Side-chain changes in a minibinder against Aim41

The starting design was a helical minibinder of 93 residues, and the calculation could not place it on its target with any confidence. That target was Altered inheritance of mitochondria protein 41 (Aim41) from Komagataella phaffii. Binding was never measured; every structure and outcome described here was computed.

Target sequence: ALATIRNDLKLNFRFKADVLEKNVIRSILAETKNLEIDNKDKDLDEFKLYDLLSKMIKQRQDSAAIYLKEGSPDRFRQTGWNELREVDYITKYLEALPVASAEEIEAKVEPIVQSVLEEEGELKSPKEIFSRIPWKVVNQDWQASEGAVKNTVLRLYNLYKTDA

Starting binder sequence: MSRAERKRRQKEYIAKAERLLERLKKANPDAYEVFSLIFEEVKNIPSLSEYRAAKHAQVLKGYVEEQGLNDPDFTREDYDELIETLYMVGKLS

Backbone model:
């Protein structure tokens, strides 16, 4: 999976990407190499890649929020908008990964949330949902990364925790 | 460079940045607020830190140039040193 994704990124870099997207592709390629080295794991699958790209997105969103604070100088605001453009490019590659959609993951998590609500009457913390997720099989049975499942749990927890 | 050595060197640069920022706070509080925001960001950069550290450094260089920063107790050379220090914090992250 990694070799195929790397090859696709290199082709896009060479033939299709504008300057900003080329920088994004360089970042993704470097991060995948660093992840291989750090984990001594040559079998980076689509789920680990999903979590990597999600992390890269979050960091750029956080950076953009800093640069786009009210009153920021024009240079900072331009940097913030460029961070968000990088998010758009990374999102393109994240959505191309052969993994379950957000809707498919939600369909797996929703019944678990409803079961907690029925048994406990309310959601006190995300732990009550996390403890019921079959983490050992989410990759194989749900076609979902652990990070994607965690994000879905947190989103549904916040949706259902209280009507306050 | 080993991961442990990278982390140790990063801690050295973080300490240097903190010392420079304490001086900046006294010399130019407005610039201090700007540089402090970037300092917090570069400490949290992912393992692709060189690209992102360079991006932040370029923004700070432009800020210093646009504002003409050169203060009696924090000279242009001090700003350049702080920018390089913050770059190293992010690069070694």
């Amino acid at each position: 999976a990694l070799a195929t994704i790397r090859n696709d990124l290199k082709l896009n870099f060479r033939f299709k990407a504008d300057v900003l997207e080329k920088n994004v592709i360089r970042s993704i390629l470097a991060e995948t190499k660093n992840l291989e080295i750090d984990n001594k794991d040559k079998d980076l699958d689509e789920f680990k890649l999903y979590d990597l790209l999600s992390k890269m997105i979050k960091q750029r969103q956080d950076s953009a929020a800093i640069y786009l604070k009210e009153g920021s100088p024009d240079r900072f605001r331009q940097t913030g908008w460029n961070e968000l453009r990088e998010v758009d490019y990374i999102t393109k590659y994240l959505e191309a990964l052969p993994v379950a959609s957000a809707e498919e993951i939600e369909a797996k998590v929703e019944p678990i949330v409803q079961s907690v609500l029925e048994e406990e009457g309310e959601l006190k913390s995300p732990k009550e949902i996390f403890s019921r997720i079959p983490w050992k099989v989410v990759n194989q049975d749900w076609q979902a990364s652990e990070g994607a499942v965690k994000n879905t749990v947190l989103r549904l927890y916040n949706l259902y925790k209280t009507d306050a | 460079m080993s991961r442990a050595e990278r982390k140790r060197r990063q801690k050295e640069y973080i300490a240097k940045a903190e010392r420079l920022l304490e001086r900046l706070k006294k010399a130019n509080p407005d610039a201090y607020e700007v540089f402090s925001l970037i300092f917090e960001e570069v400490k949290n950069i992912p393992s692709l830190s060189e690209y992102r550290a360079a991006k932040h450094a370029q923004v700070l260089k432009g800020y210093v140039e646009e504002q003409g920063l050169n203060d009696p107790d924090f000279t242009r050379e001090d700003y350049d040193e702080l920018i390089e220090t913050l770059y190293m914090v992010g690069k070694l992250s």

Each candidate was made from the best design so far, called the parent, and compared with it. All mutations were in the binder.

The first candidate carried Y51E, in helix 3, and computed binding went up. The binder now had a defined position, with its Glu51 lying against target Ser27 and hydrogen bonding to it. A carboxylate may suit this polar spot better than a large aromatic ring, even with the like charge of target Glu31 nearby. This candidate became the parent.

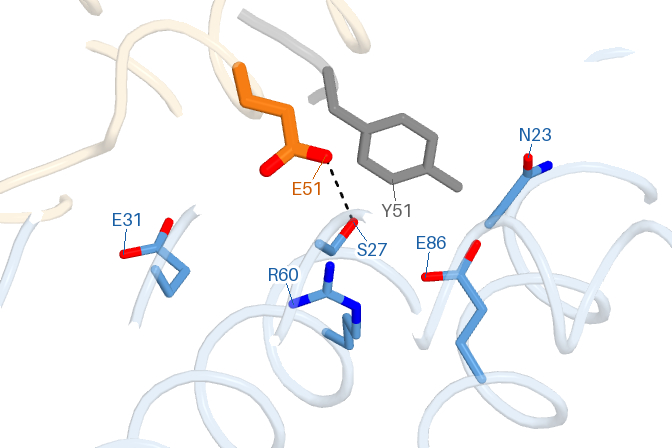
Y51E near target Ser27, Glu31 and Arg60, with the old side chain in gray, the new one in orange and target residues in blue. Only one of the repeated predictions is pictured each time, with dashes for its possible hydrogen bonds; the text goes by what most predictions agree on, which may be fewer bonds.

L60Y, further along helix 3, left predicted affinity about the same. Binder Leu60 had rested against target Phe76, and the tyrosine reached target Tyr67 as well. Elsewhere, binder Glu41 gained a salt bridge to target Lys69, but binder Leu37 and Ile38 lost their respective contacts with target Phe76 and Tyr67. The larger ring seemed only to redistribute contacts, and the parent was kept.

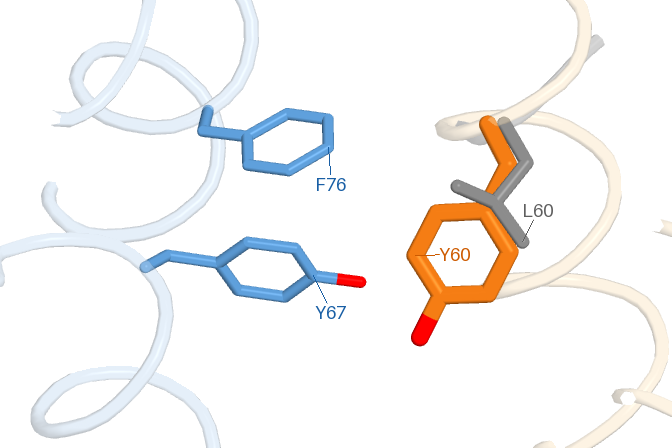
L60Y beside target Tyr67 and Phe76.

V59W and Y63L, made together in helix 3, were probably disfavored by the calculation. Binder Val59 had nestled among target Tyr67, Arg75 and Phe76. Tryptophan traded Arg75 for Thr79 and formed a hydrogen bond to the Phe76 backbone, while binder Leu63 kept the tyrosine's contact with target Pro73 and added Phe76. However, binder Val34 and Leu37 both came away from Phe76. The bulky indole may have crowded out helix 2, although the effects of the two mutations could not be separated. Neither was retained.

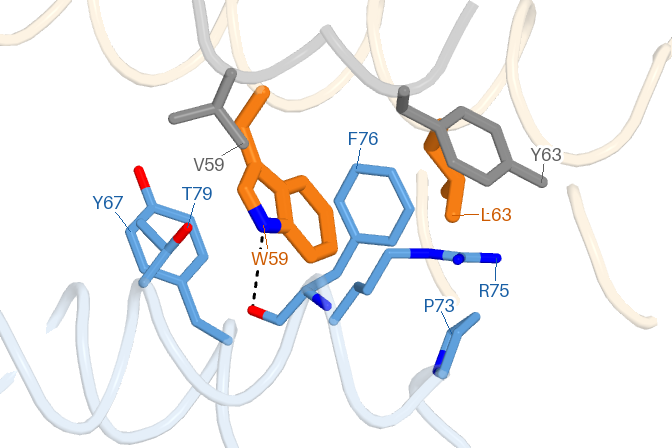
V59W and Y63L with target Tyr67, Pro73, Arg75, Phe76 and Thr79.

With E41K in helix 2 and L60V in helix 3, the modelled interaction got weaker. In the parent, binder Glu41 lay against target Ser63 and Ile66, and binder Leu60 against target Phe76. The candidate could not be placed reliably, so there were no new contacts to compare. The charge reversal, the shorter hydrophobic side chain or both could have been responsible, and the pair was dropped.

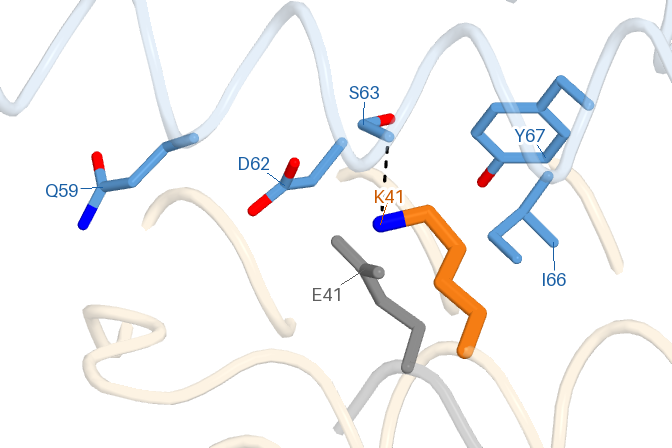
E41K near target Asp62, Ser63, Ile66 and Tyr67.

The next candidate carried V59L alone, and predicted affinity decreased. Valine had fitted against target Tyr67, Arg75 and Phe76, whereas leucine gave no dependable arrangement of the complex. Both residues are hydrophobic, but leucine is longer and branches further from the backbone. Together with the less certain tryptophan result, this suggested a site with little spare room. Binder Val59 stayed.

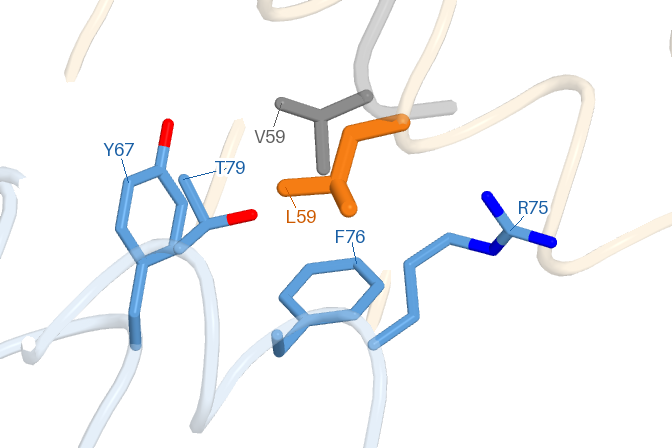
V59L among target Tyr67, Arg75, Phe76 and Thr79.

H56L, in helix 3, made no appreciable difference to computed binding. Binder His56 had both touched target Tyr67 and hydrogen bonded to it. Leucine still met that ring, made a backbone hydrogen bond with the same residue and extended to target Ile66. Either side chain could apparently cover the tyrosine, and the parent went unchanged.

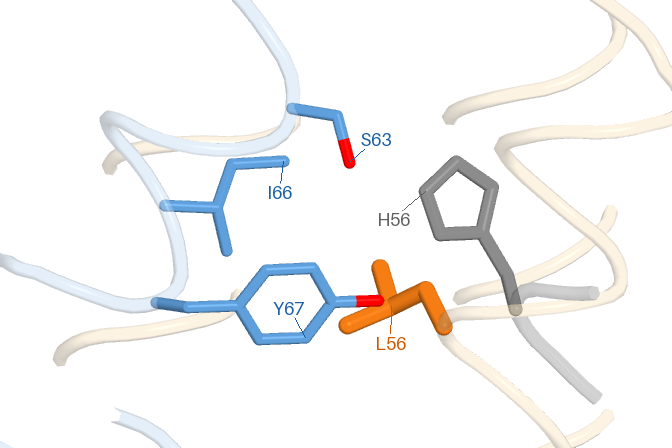
H56L next to target Ser63, Ile66 and Tyr67.

When K55R was introduced in helix 3, computed binding went down. Binder Lys55 had formed salt bridges with target Glu83 and Glu86. Arginine preserved them but brought its positive charge close to target Arg60, and binder Leu37 and Val59 lost touch with target Phe76 and Tyr67, respectively. Repulsion and looser packing were plausible causes, since even a swap that conserves charge changes where the charge sits. The lysine was kept.

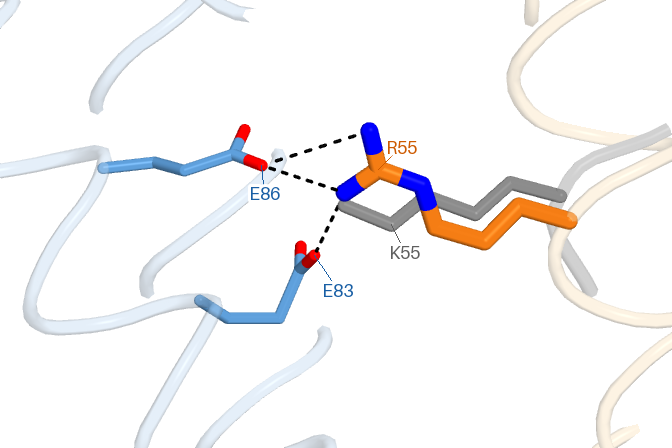
K55R with target Glu83 and Glu86.

I38A, in helix 2, made the modelled interaction far weaker. Binder Ile38 had leaned on target Tyr67 and Phe76, and with alanine the binder had no well-defined position. A lone methyl group probably could not fill the space against those two rings, which pointed to the isoleucine as a hydrophobic anchor. It remained in the parent.

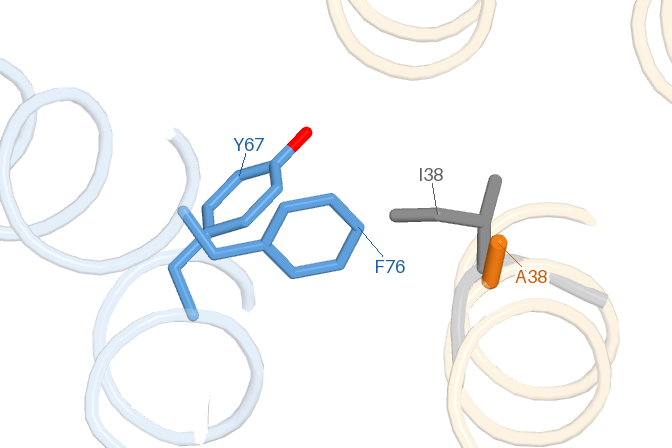
I38A facing target Tyr67 and Phe76.

Combining K55R with S47G, in the loop between helices 2 and 3, was expected to reduce affinity. Binder Ser47 had only grazed target Lys55 and Gln59, and glycine kept just a faint contact with Gln59. Binder Arg55 again paired with the target glutamates while approaching target Arg60. Because K55R had been unfavorable alone, it was the likelier cause. Neither mutation went forward.

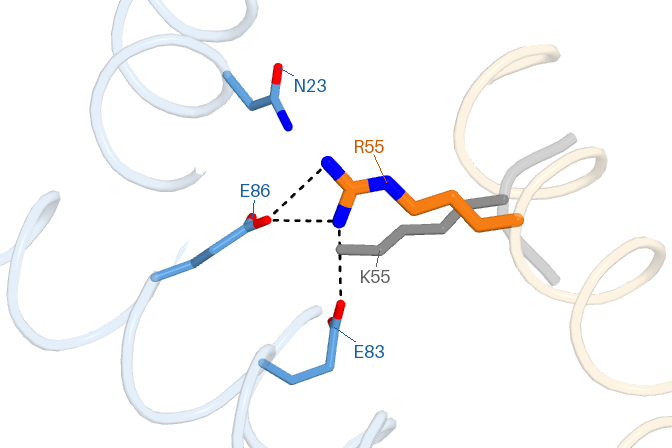
K55R with target Asn23, Glu83 and Glu86.

With E33F and V34A, neighbors in helix 2, predicted affinity increased greatly. Binder Glu33 had made no lasting contact, whereas phenylalanine settled onto Gly71 in a target loop. Glycine has no side chain, so it leaves the backbone open to a flat ring. Binder Ala34 kept the valine's contacts with target Pro73 and Phe76, and its smaller size may have allowed a closer approach. In helix 3, binder Gly62 gained a backbone hydrogen bond to target Arg75, and binder Tyr63 reached target Phe76. Neither mutation was tested alone, so the credit belonged to the pair, and both passed into the new parent.

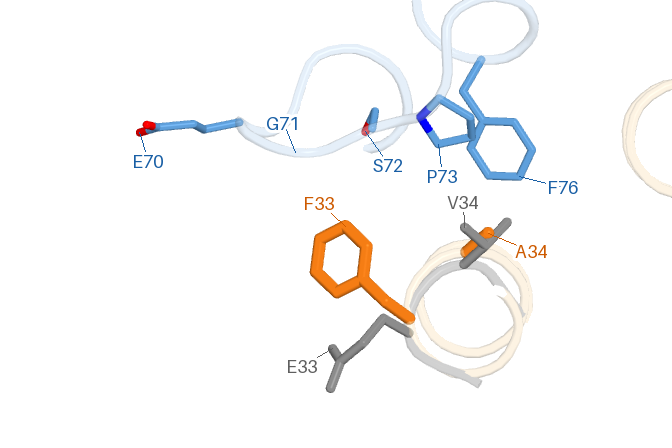
E33F and V34A beside target Gly71, Pro73 and Phe76.

S47G alone left computed binding essentially level. Serine had only brushed target Gln59, while glycine made backbone hydrogen bonds to target Lys55 and Gln59, and binder Ile45 came against target Gln59 and Asp62. The extra contacts brought no clear benefit, perhaps because a more flexible loop costs more to hold in place. The parent was retained.

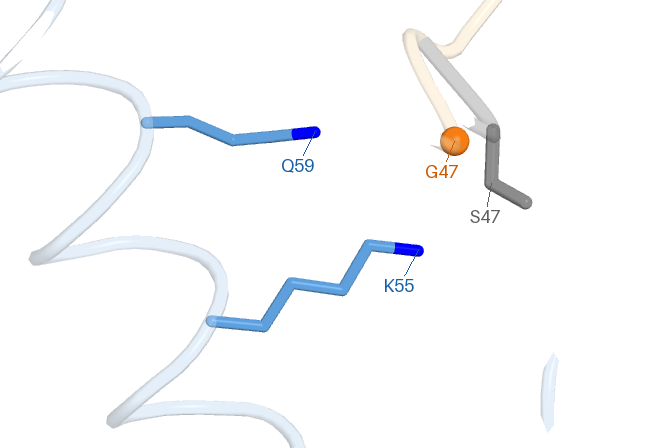
S47G near target Lys55 and Gln59.

S47G together with G62E, in helix 3, was neither favored nor disfavored by the calculation. This time binder Gly47 merely skimmed target Lys55 and Gln59. Binder Glu62 lay along target Arg75 and formed a salt bridge in place of the earlier backbone hydrogen bond. Exchanging one polar link for another may have been an even trade, and both mutations were set aside.

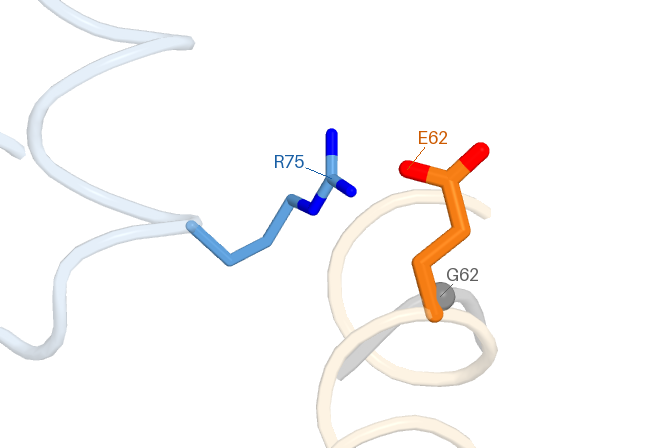
G62E next to target Arg75.

E41I, in helix 2, was expected to enhance affinity. In this parent, binder Glu41 made only glancing contact with target Asp62, Ser63 and Ile66. Isoleucine sat against target Ser63, Ile66 and Tyr67, while binder Glu40 reached target Ile66 and binder Ile45 met target Gln59 and Asp62. A branched hydrocarbon probably matched this largely nonpolar surface better than a carboxylate close to an aspartate. This candidate became the parent.

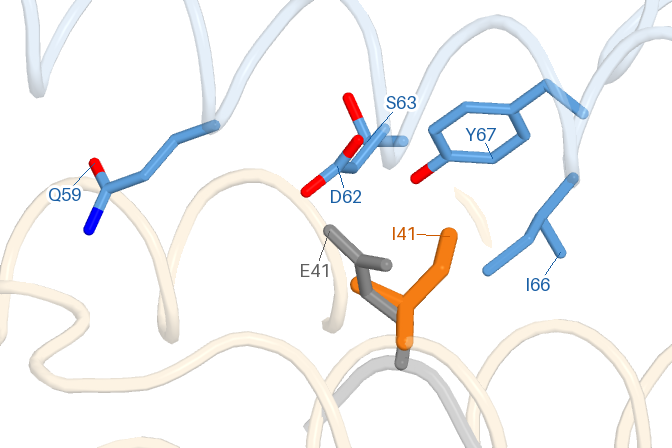
E41I with target Asp62, Ser63, Ile66 and Tyr67.

After Y63Q, in helix 3, the modelled interaction was about as strong as before. Glutamine touched target Pro73 and Phe76 as the tyrosine had, although binder Ser49 lost a hydrogen bond to target Glu31. An aromatic ring did not appear essential here, and the parent stayed as it was.

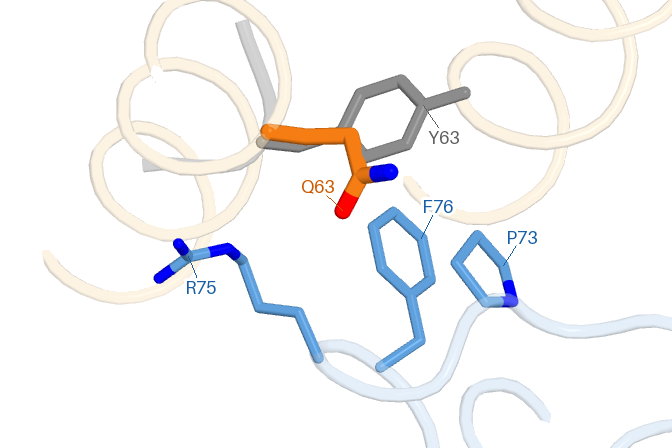
Y63Q beside target Pro73, Arg75 and Phe76.

The best design overall carried E33F, V34A, E41I and Y51E. Its computed binding was far stronger than that of the starting design, and its interface was predicted with confidence.

Final binder sequence: MSRAERKRRQKEYIAKAERLLERLKKANPDAYFAFSLIFEIVKNIPSLSEERAAKHAQVLKGYVEEQGLNDPDFTREDYDELIETLYMVGKLS

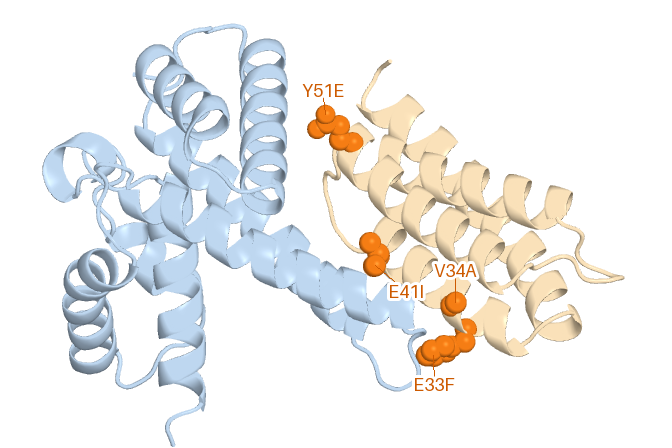
The final complex, with the target in pale blue, the binder in pale orange and the side chains that differ from the start as orange spheres.

Against this target, the predictions favored a binder that covered target Ile66, Tyr67 and Phe76 with closely fitted hydrophobic side chains. Binder Leu37, Ile38, Ile41 and Val59 formed that core, with enough bulk needed at position 38, a nonpolar residue preferred at 41 and a compact one at 59. An aromatic residue at binder position 33, paired with a small one at 34, suited the target loop around Gly71 and Pro73. Among the binder's polar positions, the calculation preferred glutamate to tyrosine at 51, and lysine at 55 to bridge target Glu83 and Glu86. Binder positions 47, 56, 62 and 63 tolerated some change, as did 60 when given tyrosine. The predictions argued against trimming binder Ile38, enlarging Val59, placing arginine at 55, or combining lysine at 41 with valine at 60.